Engineer: The target is the probable RNA-binding protein PA4753 from Gammaproteobacteria: MALTQEQKKQFKSIGHHLKPVLIVAENGLTEGVLAELERALNDHELIKVKLALAERDDRRALLDELCAQSRSDLVQSIGKMALVYRKNPKPNKNLSNISRFAGI

The starting design is an 85-residue minibinder: NHEEEREEDEGEAGPDAFMAYIRILMREAGGGNAEEIVAMQLIDYMDEEFLEYQIRRMRRRGSARNLRYARFLEWVLRLMRRMAQ

Where do they meet?

Analyst: The binder lies across a target strand carrying Gln76, Ser77 and Ile78, and the following loop at Gly79 and Lys80. One neighbouring target helix presents Lys12, His16 and His17, and another presents Arg56, Arg59 and Arg60. The site thus combines a hydrophobic patch, exposed backbone and a positively charged rim. Every structure and outcome here comes from computation, with nothing measured.

Engineer: The first round changes binder Ala17 to Tyr, in helix 2. How does it fare?

Analyst: It is a far better predicted binder and becomes the incumbent, the design that later mutations build on. Alanine only grazes the target's Gln76. Tyrosine lies against the target's Lys12, His16, Gln76 and Ile78, and hydrogen-bonds to the Lys12 backbone. Binder Tyr21 also gains contact with target Met81, and binder Glu28 forms a salt bridge with target Lys19. The ring probably fills vacant space while its polar tip anchors it.

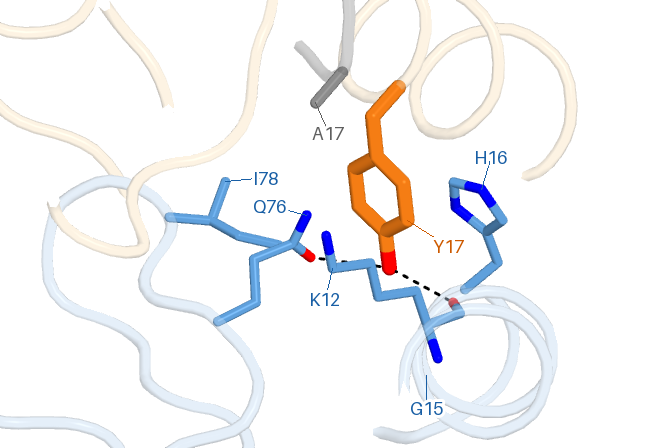
Binder Ala17 to Tyr, with the old side chain gray, the new one orange, and target residues including Lys12, His16, Gln76 and Ile78 blue. Throughout, dashed lines are the polar contacts of just the one model drawn; the text follows the consensus of the predictions, so the two can differ.

Engineer: What about Ala13 to Ser, in the binder loop before helix 2?

Analyst: That ranks far lower, so alanine stays. Ala13 nestles against the target's Gln76 and Ile78 and pairs backbone to backbone with Ser77, whereas serine holds no lasting contact. A backbone hydrogen bond between binder Glu10 and target Arg60 also goes. A hydroxyl may be hard to accommodate where the chains approach so closely.

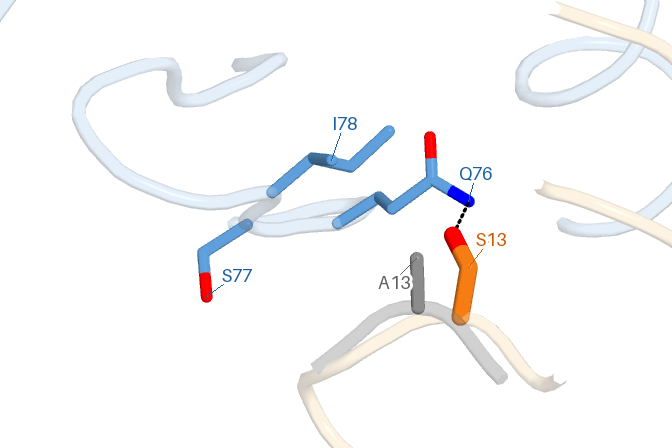
Binder Ala13 to Ser beside target Gln76, Ser77 and Ile78.

Engineer: And Phe50 to Tyr, in the binder's helix 4?

Analyst: The result is a poorer predicted binder, and it is set aside. Both rings rest on the target's Ile78 and Gly79, so the contacts don't explain the drop. One possibility is that the added hydroxyl loses access to water without finding a partner.

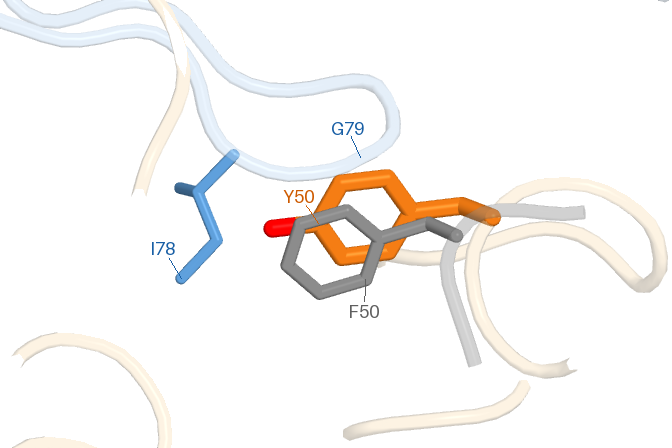
Binder Phe50 to Tyr beside target Ile78 and Gly79.

Engineer: What does Glu12 to Lys do in the binder's loop?

Analyst: It ranks far below the incumbent. Glutamate makes a salt bridge with the target's Arg56, and with lysine the binder has no reliable predicted placement. Reversing the charge plausibly turns attraction into repulsion, though there are no new contacts to check that against.

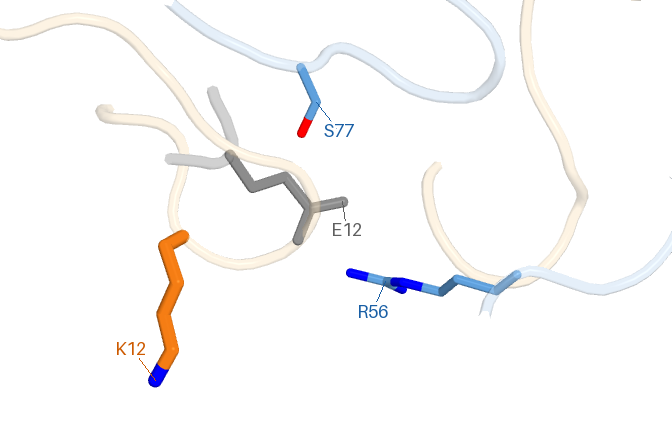
Binder Glu12 to Lys, overlaid on the earlier design's pose, with target Arg56 and Ser77.

Engineer: Next door, how does binder Ala13 to Arg compare?

Analyst: It is a much poorer predicted binder. Where alanine fits against the target strand from Gln76 to Ile78, the arginine variant yields no trustworthy arrangement of the complex. As with serine, the likely trouble is that this spot suits a small nonpolar group, and arginine is both long and charged.

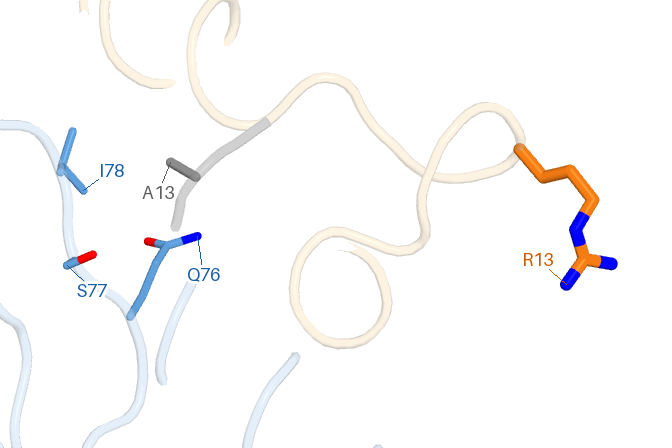
Binder Ala13 to Arg, overlaid on the earlier design's pose, with target Gln76, Ser77 and Ile78.

Engineer: The next round takes Asp44 to Glu in the binder's helix 3.

Analyst: The ranking is essentially unchanged, and the incumbent keeps aspartate. Either acid forms a salt bridge with the target's Lys50. Glutamate gives up a backbone hydrogen bond to that lysine, while binder Tyr45 gains contact with it, and the link from binder Glu10 to target Arg60 is lost. Side-chain length seems to have some leeway here when the charge is kept.

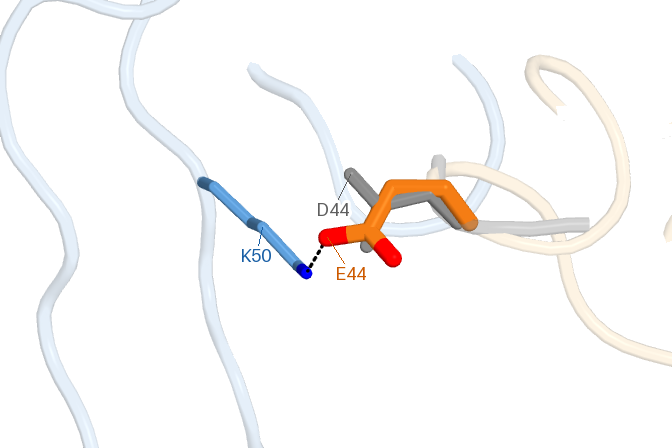
Binder Asp44 to Glu beside target Lys50.

Engineer: How about Ile24 to Val, in the binder's helix 2?

Analyst: This ranks higher, and Val24 joins Tyr17 in the incumbent. Both side chains touch the target's His16 and His17, so the local contacts don't account for the gain. Farther off, binder Gly11 and Glu12 gain backbone hydrogen bonds to target Gln76, while binder Tyr21 leaves target Met81. Trimming one carbon may let the binder settle a little differently.

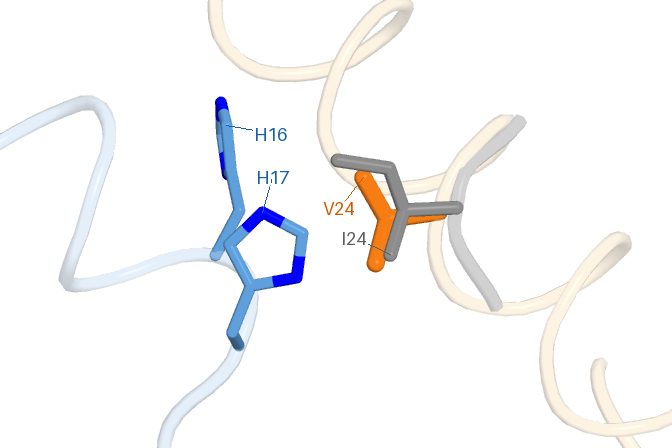
Binder Ile24 to Val beside target His16 and His17.

Engineer: With Val24 in place, what comes of binder Phe50 to Tyr?

Analyst: It ranks lower than the incumbent. The ring still meets the target's Ile78 and Gly79, but contacts shift elsewhere. Binder Gly11 and Glu12 lose their bonds to target Gln76, and binder Glu49 loses its salt bridge with target Arg56. New hydrogen bonds from binder Ala13 to target Gln76 and binder Glu28 to target His17 apparently don't compensate.

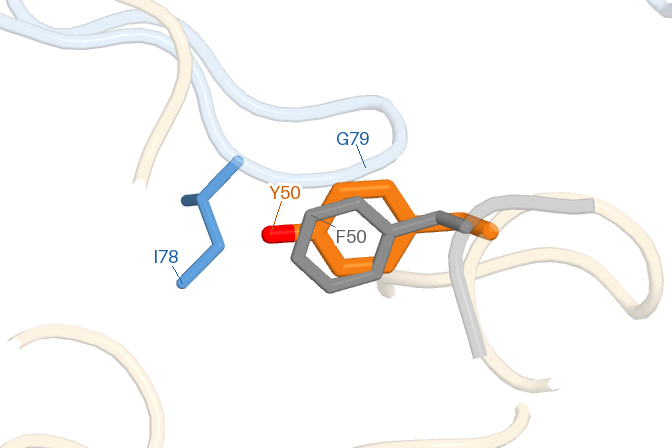
Binder Phe50 to Tyr with target Ile78 and Gly79.

Engineer: And binder Glu12 to Tyr?

Analyst: That gives a poorer predicted binder. In this incumbent, Glu12 engages the target through a backbone hydrogen bond to Gln76, and tyrosine merely brushes Gln76 and Ser77. The ring seems to find no useful surface. Taken with the lysine result, this suggests an acid suits a loop so near the target's arginines.

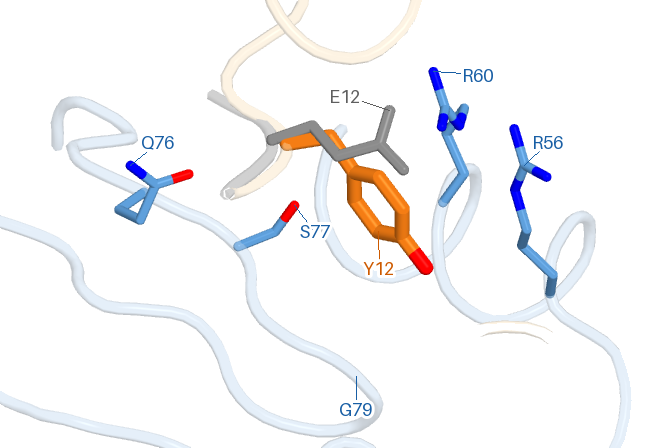
Binder Glu12 to Tyr among target Arg56, Arg60, Gln76, Ser77 and Gly79.

Engineer: What happens with Asp47 to Tyr, between the binder's helices 3 and 4?

Analyst: The design ranks far lower. Aspartate pairs with the target's Arg59, and the tyrosine variant cannot be placed on the target with any certainty. Losing the salt bridge is a likely cause, though a bulky ring in a short loop could also contribute.

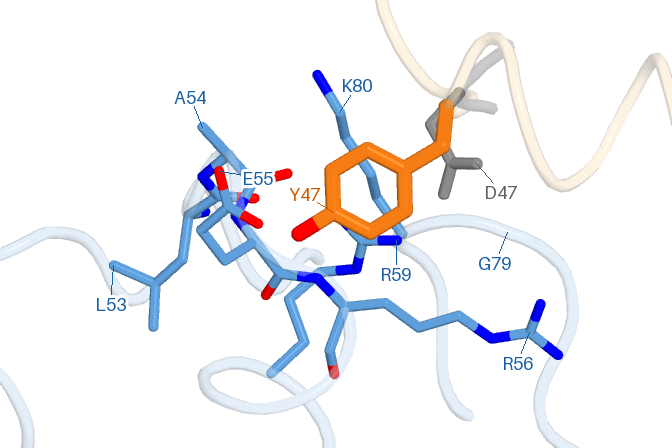
Binder Asp47 to Tyr, overlaid on the earlier design's pose, with target residues including Arg56, Arg59 and Lys80.

Engineer: Back in helix 2, how does binder Tyr17 to Leu do?

Analyst: Leucine makes a far poorer predicted binder. It still touches the target's His16 and Gln76, but loses Ile78 and both the packing and the hydrogen bond at Lys12. Binder Gly11 and Glu12 also let go of target Gln76, and binder Ala20 of target His16. Hydrophobic bulk alone appears insufficient here.

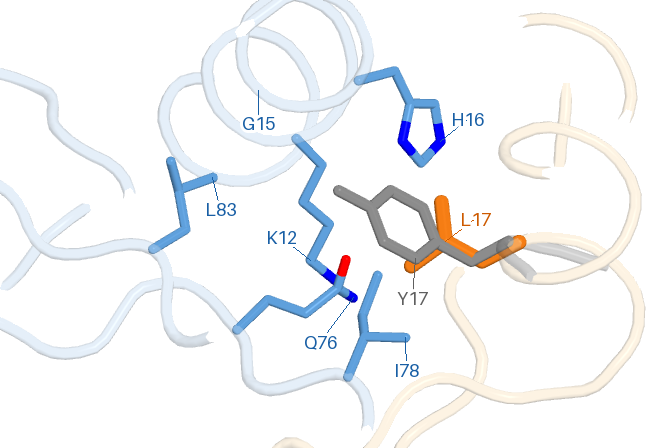
Binder Tyr17 to Leu with target residues including Lys12, His16, Gln76 and Ile78.

Engineer: What about binder Ala13 to Thr?

Analyst: It falls far down the ranking. Threonine keeps contact with the target's Ile78 but loses the backbone pairing with Ser77, and binder Gly11 loses its bonds to target Gln76 and Ser77. Binder Tyr17 does gain a hydrogen bond to target Gln76. Serine, arginine and threonine are all larger and more polar than alanine, and either property could unseat the loop.

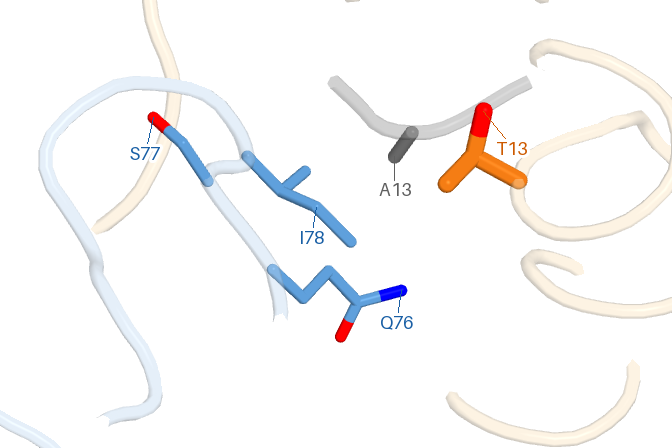
Binder Ala13 to Thr beside target Gln76, Ser77 and Ile78.

Engineer: The next mutation is Asp9 to Trp, in the binder's helix 1.

Analyst: It is a better predicted binder, so Trp9 is carried forward with Tyr17 and Val24. Aspartate has no consistent partner, while tryptophan lies against the target's Arg56. Binder Glu8 adds a backbone hydrogen bond to that arginine. The loop rearranges too: binder Glu12 trades its bond to target Gln76 for packing and a hydrogen bond at target Ile78, and binder Gly11 loses its backbone pairing with target Ser77. Broad aromatic rings suit arginine's flat charged group, which may explain the gain.

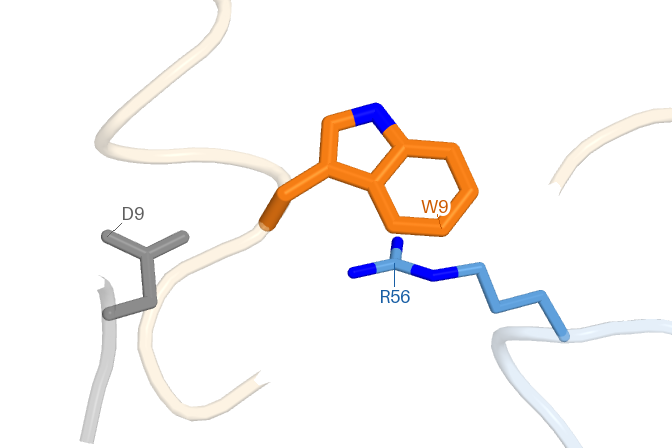
Binder Asp9 to Trp beside target Arg56, with the old binder overlaid on the new pose.

Engineer: How does binder Tyr17 to Glu compare with that incumbent?

Analyst: The two rank about level, and tyrosine stays. Glutamate replaces the ring's broad packing with a salt bridge to the target's Lys12 and a hydrogen bond to Gln76. Elsewhere, binder Arg6 and Glu7 take over from Glu8 at target Arg56, bringing two positive charges close, and binder Gly11 loses its strand bonds. Tyrosine and glutamate both make a polar link to target Lys12, which alanine and leucine lack, so that link may matter more than the ring.

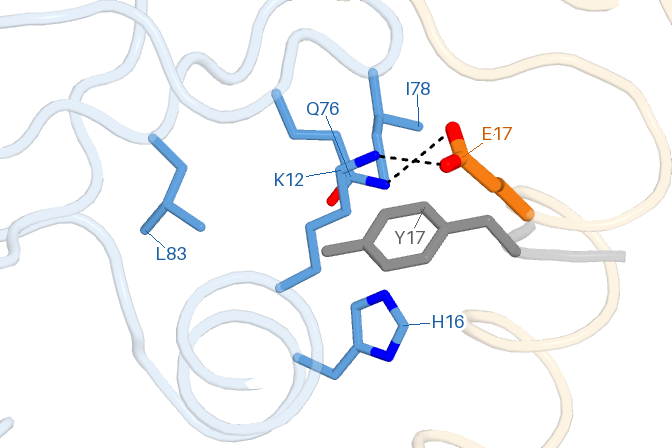
Binder Tyr17 to Glu with target residues including Lys12, His16, Gln76 and Ile78.

Engineer: One helical turn along, what does binder Tyr21 to Arg do?

Analyst: It produces a much poorer predicted binder. Tyrosine spans the target's His16 and Ile78, and with arginine no dependable binding mode emerges. A flexible cation is probably a poor substitute for a ring on this patch, especially with so much positive charge around it.

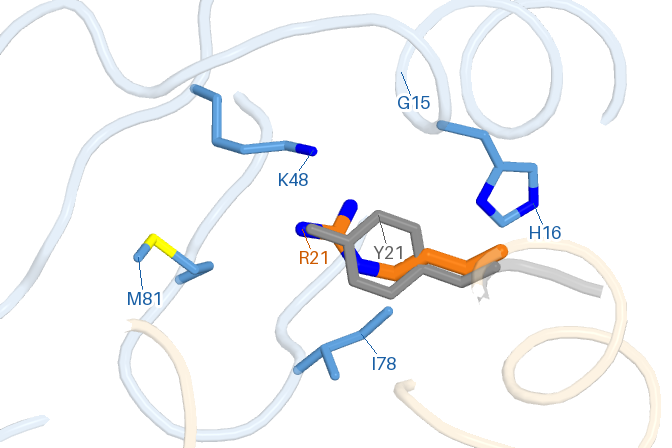
Binder Tyr21 to Arg, overlaid on the earlier design's pose, with target residues including His16, Lys48 and Ile78.

Engineer: And binder Phe50 to Tyr, now that Trp9 is present?

Analyst: Once more it ranks lower. Contact with the target's Ile78 and Gly79 persists, but binder Glu12 loses its hold on those same residues. Binder Gly11 regains backbone pairing with target Ser77, and binder Ala13 touches target Gln76. The penalty recurs across different incumbents, which points to the hydroxyl itself.

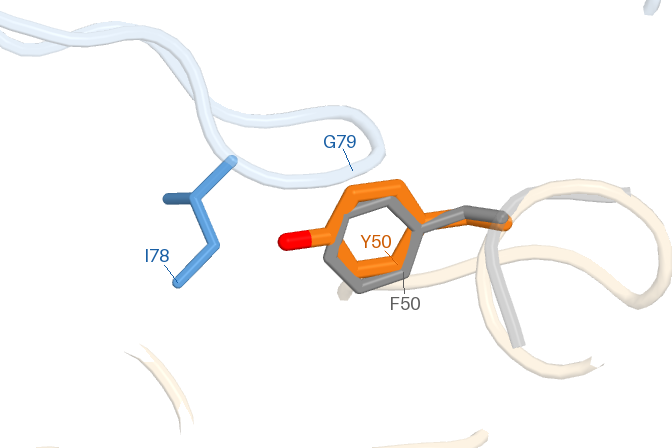
Binder Phe50 to Tyr next to target Ile78 and Gly79.

Engineer: What about binder Phe50 to Met?

Analyst: Methionine ranks far lower. It reaches the target's Ile78 and Gly79 as phenylalanine does, yet binder Glu12 loses its hydrogen bond to the Ile78 backbone and binder Tyr17 loses contact with Ile78. A flexible chain may brace the interface less well than a flat ring.

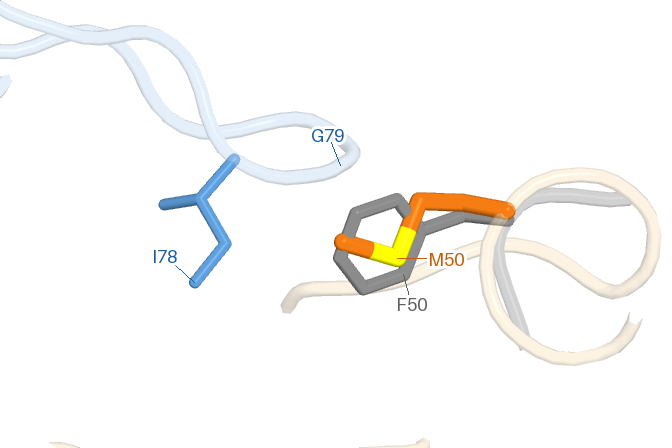
Binder Phe50 to Met beside target Ile78 and Gly79.

Engineer: And binder Phe50 to Trp?

Analyst: It is a poorer predicted binder, so phenylalanine remains. Tryptophan also covers the target's Ile78 and Gly79. Binder Glu12 leaves Ile78 for a salt bridge with target Arg56, binder Glu8 loses its bond to that arginine, and binder Gly11 pairs with target Ser77 again. Other rings cost less than methionine, suggesting a preference for an aromatic group of phenylalanine's size.

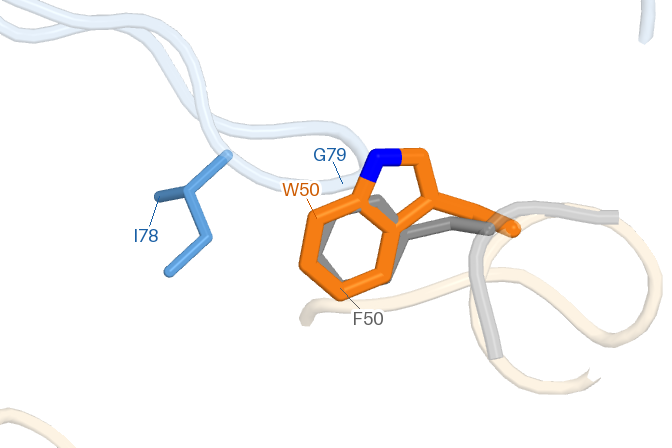
Binder Phe50 to Trp beside target Ile78 and Gly79.

Engineer: Which design comes out best overall?

Analyst: The one combining Ala17 to Tyr, Ile24 to Val and Asp9 to Trp. It is a far better predicted binder than the start, and its interface is modelled with confidence. Its sequence is: NHEEEREEWEGEAGPDYFMAYIRVLMREAGGGNAEEIVAMQLIDYMDEEFLEYQIRRMRRRGSARNLRYARFLEWVLRLMRRMAQ

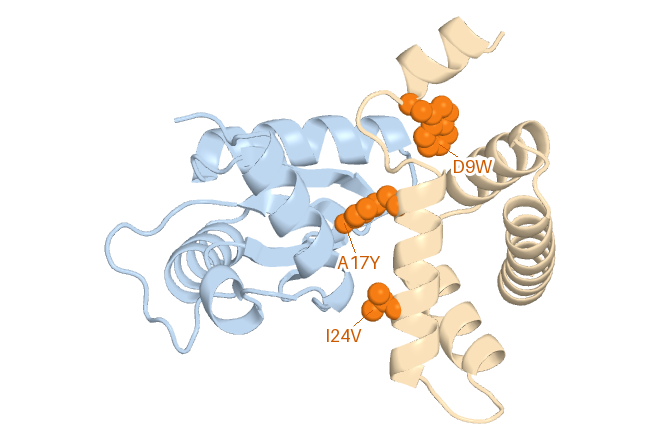
The whole final complex, with the target pale blue, the binder pale orange and the side chains that differ from the start as orange spheres.

Engineer: So what does this target want from a binder?

Analyst: The predictions favor enclosing the target's Ile78, here with binder Ala13, Tyr17, Phe18, Tyr21, Met46 and Phe50, while the binder loop from Gly11 to Ala13 hydrogen-bonds along the target strand. Binder position 13 does best with tiny alanine, position 50 with a plain phenyl ring, and position 21 with tyrosine over arginine. Position 17 appears to need a polar tip that reaches target Lys12, from either tyrosine or glutamate. At position 24, valine is preferred to isoleucine against the target's histidines.

Around the rim, they favor acids at binder positions 12, 44 and 47, the latter two pairing with target Lys50 and Arg59, and tryptophan at position 9 against target Arg56. The binder changes to avoid are positive charge at 12, 13 or 21, anything larger than alanine at 13, a purely aliphatic side chain at 17, tyrosine in place of the acids at 12 or 47, and a hydroxyl, larger ring or flexible chain at 50.